How does a small helical protein grip a surface where greasy side chains and exposed backbone lie among charges of both signs? That is the problem posed by this site on a flavodoxin/nitric oxide synthase protein from Spirochaetaceae. Nothing here is measured in a lab: every structure and every effect is a computer prediction.

The target sequence is MNICVLFFGAARHAKMLEISKSLAKGLESQGGHTVQIINGDTETEKKLSMFHYIAVGAPSTGFFGGKIADNVTGFLQNGGMVSGKRCFAFTIKSGLRNLKTLQTLMKTMEREGMYLKVSNIIGSTEEAERIGAKLHVEQ

The 69-residue starting minibinder is QQQQHHRRRRRKRKRLMKLVEEFQAELEKGDEEALERLLQAIEKAAEDEEDAELAELARWQLERRRRQQ

Folding the sequences together gives this model.
Amino acid sequence: MNICVLFFGAARHAKMLEISKSLAKGLESQGGHTVQIINGDTETEKKLSMFHYIAVGAPSTGFFGGKIADNVTGFLQNGGMVSGKRCFAFTIKSGLRNLKTLQTLMKTMEREGMYLKVSNIIGSTEEAERIGAKLHVEQ
Amino acid sequence: QQQQHHRRRRRKRKRLMKLVEEFQAELEKGDEEALERLLQAIEKAAEDEEDAELAELARWQLERRRRQQ
Repeated sequence: MNICVLFFGAARHAKMLEISKSLAKGLESQGGHTVQIINGDTETEKKLSMFHYIAVGAPSTGFFGGKIADNVTGFLQNGGMVSGKRCFAFTIKSGLRNLKTLQTLMKTMEREGMYLKVSNIIGSTEEAERIGAKLHVEQ
Repeated sequence: QQQQHHRRRRRKRKRLMKLVEEFQAELEKGDEEALERLLQAIEKAAEDEEDAELAELARWQLERRRRQQ
């Protein structure tokens, strides 16, 4: 399966990158997958149509949390045909209202038509790797 | 002792994350009874505020799944 881990860093780039690498490592450990990590803040020309499964990660923004950066929607709209694709939503455990942040990300992905069944708040690279190893990416 | 307290906290977190992982796997399968059982275990295991968000996430995911059916 061709898999994408699309992350947005905002003020938490280093943490989001490390978590995304570990999630990708977990996905690769399943065998039979090619996993590409895409930085959604800088690789805005990348298309998503070739991926069978898309993990989307974004950290909290705003003082009280619960929000995500505006460029997440723009990337998904510009990235090609994401409607109907299986996906995973994640945020990192940081500060306040991580659940609300994740819910906002999920709503953003669903507005673009993505098929979203599971999501998580990830607290460490160890957790990310274990989650990646167990994600069900095939229909 | 401090070392014992730290080890106990790490063990609790590890147990909670295993339950969350099992719950996420059952969300894919759609086994309602397994989801209810795992949710109750997650809510019991998430005793402190730091872990409470994972329990809230699990409950919210199950309720969301039911609304979509």

The binder meets the target with its first and third helices. Replacements are always in the binder, and each design is built from and compared with the best so far, called the reference.

In the first helix, K12 has no steady contact, while E28 forms a salt bridge with target R86 and rests against V118 and H136. Does K12L/E28Q disrupt the binder's association with the target? Yes, predicted association is severely disrupted. The complex has no reliable arrangement from which to read contacts, and this design cannot separate the two replacements.

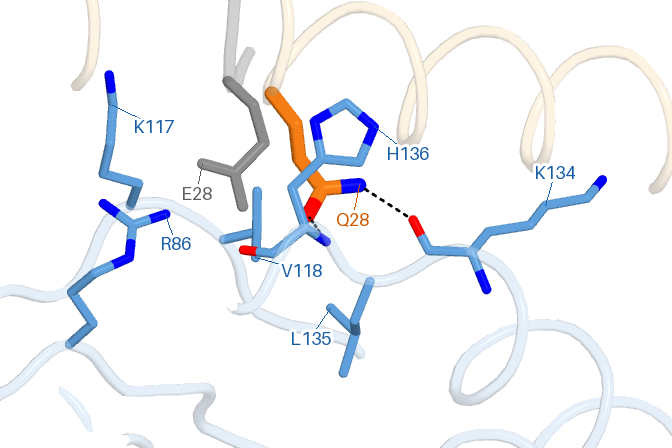
E28Q is shown near target R86, V118 and H136, with the old side chain gray, the new one orange and target residues blue. These views use one predicted model apiece and draw its polar contacts as dashes; a bond that most other predictions lack is treated as absent in the text.

Binder Q24 lies against target V118 and hydrogen-bonds to the S119 backbone, while E56 grazes L99. Would you expect Q24R/E56D to loosen the binder's hold? Yes, the modelled hold loosens. The binder docks differently, with R24 against target Q36, bonded to the I37 backbone and paired with E43, though close to the like-charged K46. D56 has no steady partner. A new salt bridge need not help when the whole binder has moved.

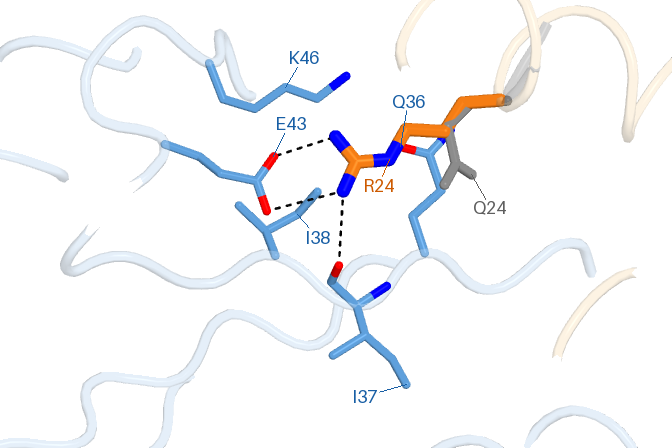
Q24R is shown near target Q36, I37, E43 and K46, with the old binder laid onto the new pose.

Binder V20 only brushes target N120. Where does V20N stand relative to the reference in binding the target? Far behind, by prediction, with no dependable docking. So faint a contact does not explain this; perhaps the polar asparagine unsettles the binder's own helix packing.

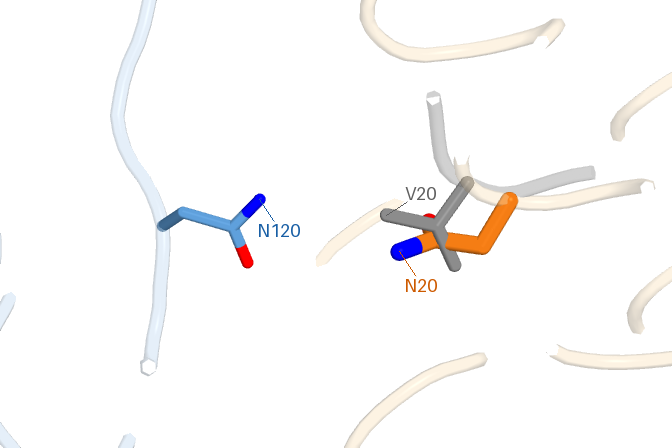
V20N is shown beside target N120.

In the third helix, L54 makes glancing contact with target N120 and I121. What would you expect L54K to do to binding strength, if anything? It is predicted to strengthen it. K54 hydrogen-bonds to N120 and the I121 backbone and forms a salt bridge with E127. Binder E53 now touches I121, while R13 gives up both its own bridge to E127 and its unfavorable closeness to K93. Lysine's long, charged arm seems to reach polar partners that leucine cannot use. L54K joins the reference.

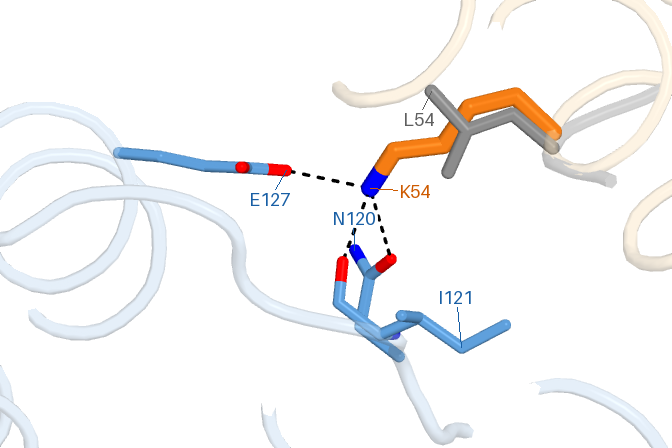
L54K is shown with target N120, I121 and E127.

Binder E56 rests on target L99, and L57 nestles against L99, L102 and N120. True or false: E56Q/L57G would boost affinity. False; predicted affinity falls steeply, and no trustworthy complex emerges. Glycine removes a hydrophobic contact and favors helix poorly, making it the likelier cause, though E56Q may contribute.

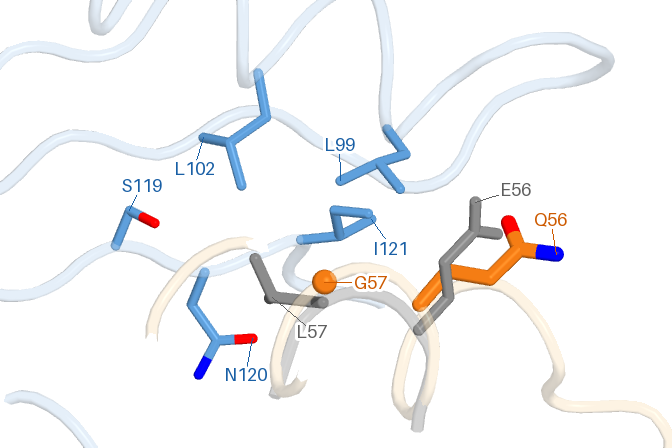
E56Q/L57G is shown near target L99, L102, N120 and I121.

Binder E50 lies against target K93 and forms a salt bridge with it. After E50R, how well does the binder bind? Much less well, according to the prediction. R50 finds no steady contact, probably because reversing the charge turns attraction to the lysine into repulsion.

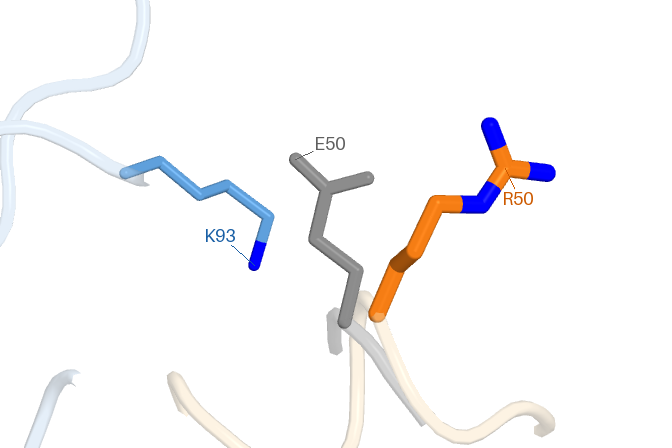
E50R is shown beside target K93.

Binder Q24 hydrogen-bonds to the target's S119 backbone, and its neighbor A25 has no lasting contact. Does Q24N/A25D disrupt association? No, it is predicted to promote association. The shorter N24 trades the backbone bond for contact with V118, and D25 gains a hydrogen bond to H136. Either change could account for the gain, and both enter the reference.

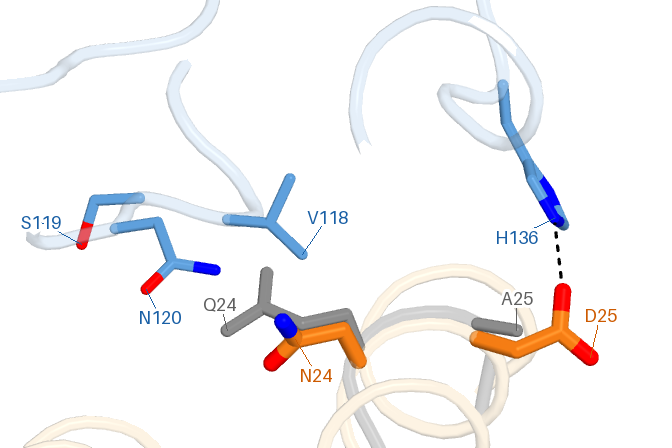
Q24N/A25D is shown with target V118, S119 and H136.

Binder N24 now rests on target V118, while W60 covers Q103 and M106 on a target helix. Would you expect N24S/W60I to loosen the hold? Yes, the computed hold is looser. S24 hardly reaches V118, I60 sits against L99 instead, and binder E53 loses its bonds and packing with N98. Both new side chains are smaller and may leave the interface underfilled, but their effects cannot be separated.

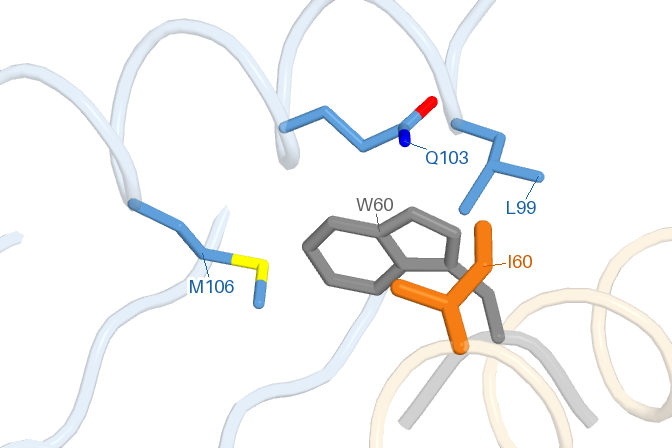
W60I is shown with target L99, Q103 and M106.

Binder E50 touches target K93, and K54 bonds to N120, the I121 backbone and E127. Where does E50R/K54M stand against the reference? Its predicted binding is far behind. R50 again has no steady partner, and M54 merely skims N120 and I121, lacking lysine's charged tip. A new salt bridge from binder D51 to K93 does not compensate. Since E50R was already very costly alone, the share due to K54M is unknown.

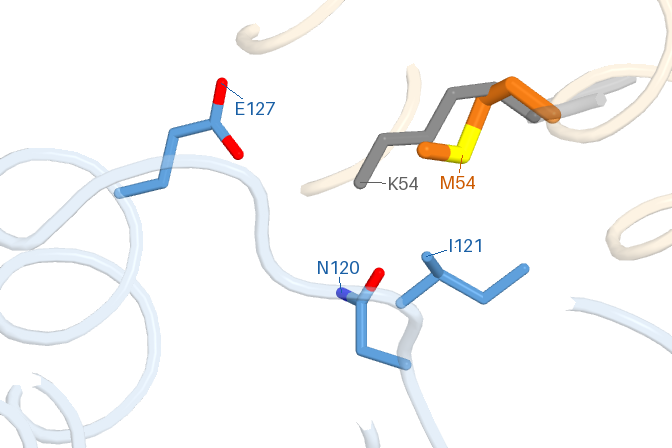
K54M is shown with target N120, I121 and E127.

Farther along the third helix, R64 lies on target M106, pairs with E110 and hydrogen-bonds to the L116 backbone. What would you expect R64I to do to binding strength? The prediction is that it weakens greatly. I64 scarcely touches those three residues. Binder R67 picks up E110, and E53 and W60 gain contacts, but the first helix loses links to E127, R130 and H136. Isoleucine apparently lacks the reach and polar end this spot needs.

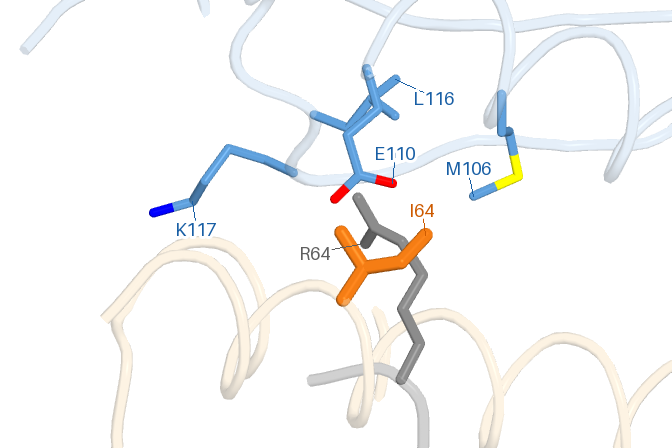
R64I is shown with target M106, E110 and L116.

The reference keeps R64 and its contacts with target M106, E110 and L116. True or false: R64W would boost affinity. False; computed affinity drops sharply. W64 packs against M106, K107, E110 and L116 and even keeps a bond to the L116 backbone, but the salt bridge is gone. Elsewhere, binder M17 leaves E127, D25 loses H136 and E53 loses its bond to the N98 backbone. Both replacements at 64 suggest that hydrophobic bulk cannot stand in for a long, positive side chain.

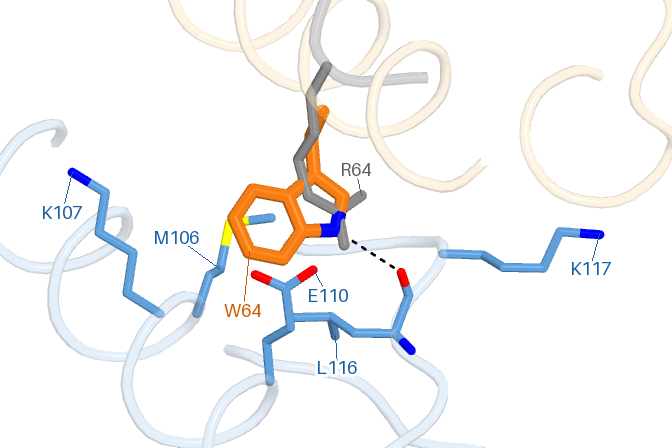
R64W is shown with target M106, K107, E110 and L116.

Binder E28 pairs with target R86, packs against V118 and H136, and makes hydrogen bonds involving backbone with K117 and H136. After E28Q, how well does the binder bind? About as well as before, the prediction says, so the reference keeps E28. Q28 loses the R86 and K117 links but keeps V118 and H136 and adds L135. Shape and hydrogen bonding seem to matter more here than charge. This casts suspicion on K12L in the first design, although the rest of the binder has changed since.

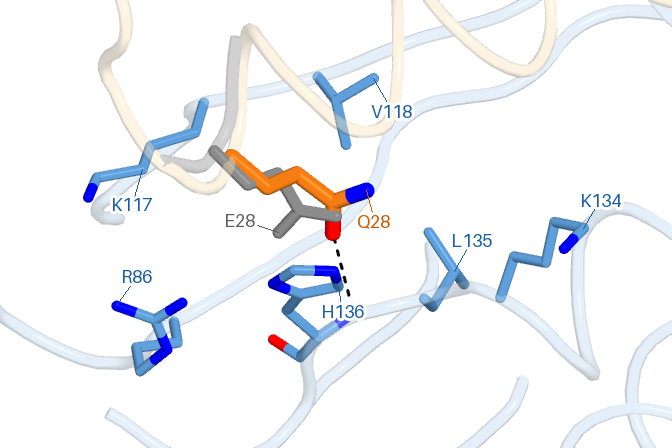
E28Q is shown with target R86, K117, V118, L135 and H136.

Binder W60 still lies across target Q103 and M106. Does W60Y disrupt association? No, modelled association improves. Y60 touches the same two residues, and nearby binder R64 gains packing against L116. The contacts say little about why, though the smaller ring may let its neighbor settle closer. W60Y is carried into the reference.

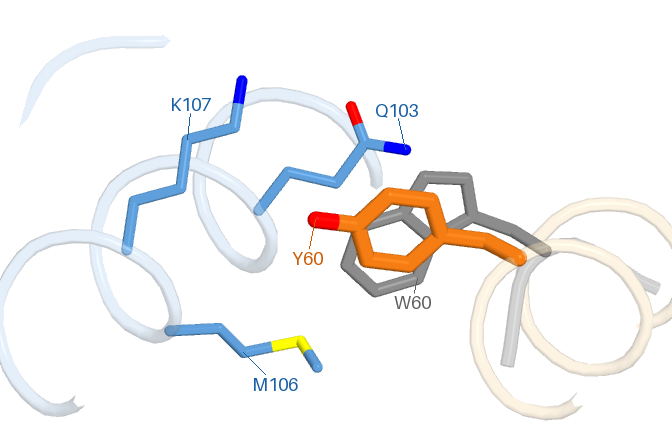
W60Y is shown with target Q103, M106 and K107.

Binder E53 hydrogen-bonds to target N98 and the backbone of N98 and L99, and also touches I121. L57 sits among L99, L102, N120 and I121. Would you expect E53Y/L57Y to loosen the hold? Yes, the predicted hold is far looser. Y53 lies against K93 and I121 without the old bonds. Y57 bonds to the S119 backbone and touches N120 but leaves both leucines. Binder D25 swaps H136 for K134, Y60 gains L99, and N24 and E28 lose V118. The two rings may be too bulky to let the binder seat as before.

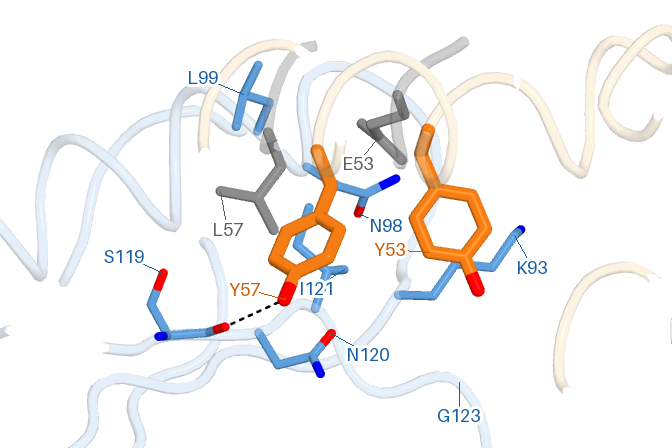
E53Y/L57Y is shown with target K93, N98, L99, S119, N120 and I121.

In the reference, binder L57 contacts target L99, L102, N120 and I121, and Y60 covers Q103 and M106. Where does L57Y/Y60F stand in binding the target? It is predicted to fall far behind, with no credible docking. L57Y appears in both this design and the last, which hints at crowding, but the missing hydroxyl at 60 could also matter.

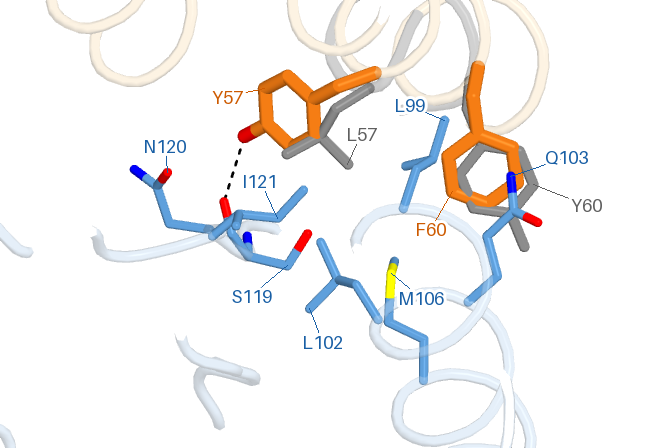
L57Y/Y60F is shown near target L99, L102, Q103, M106 and N120.

Binder E28 engages target K117, V118 and H136, while L57 occupies its spot beside L99 and L102. What would you expect E28H/L57I to do to binding strength? It should weaken greatly, by prediction, and the binder's placement becomes uncertain. Histidine may fit less well than glutamate or glutamine, or isoleucine's branch near the backbone may spoil the packing; neither is tested alone.

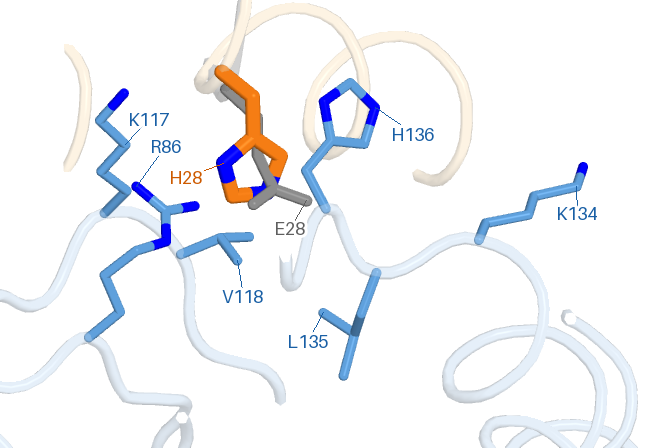
E28H is shown near target K117, V118 and H136, with the variant laid onto the earlier design's pose.

The best design overall carries Q24N/A25D/L54K/W60Y. It is predicted to bind far better than the start, with a confidently modelled interface.

Its sequence is QQQQHHRRRRRKRKRLMKLVEEFNDELEKGDEEALERLLQAIEKAAEDEEDAEKAELARYQLERRRRQQ

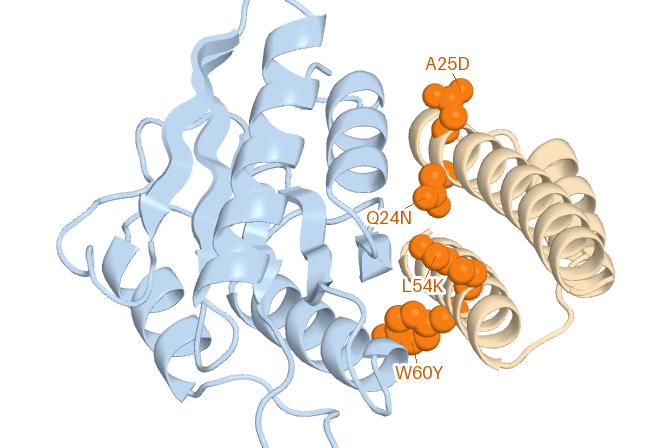
The final complex has the target in pale blue, the binder in pale orange and the side chains changed from the start as orange spheres.

What does this target want from a binder? Along the third helix, the predictions favor a polar frame around a hydrophobic center. Acidic E50 faces target K93, K54 reaches N120, I121 and E127, and R64 spans M106, E110 and L116. E53 and Q61 bond to the target backbone at N98, L99 and S119. Among these, L57 meets target L99 and L102, and tyrosine is the best ring tried at 60, over Q103 and M106.

Along the first helix, the predictions favor the N24 and D25 pair against target V118 and H136, with glutamate or glutamine at 28. Binder E21 pairs with target R130 and K134 in the final model, though it is never varied.

They argue against a positive charge at binder position 50, hydrophobic replacements at 64 and asparagine at 20. Every design that replaces L57 also fares much worse, always alongside a second change, so keeping leucine there is the cautious choice.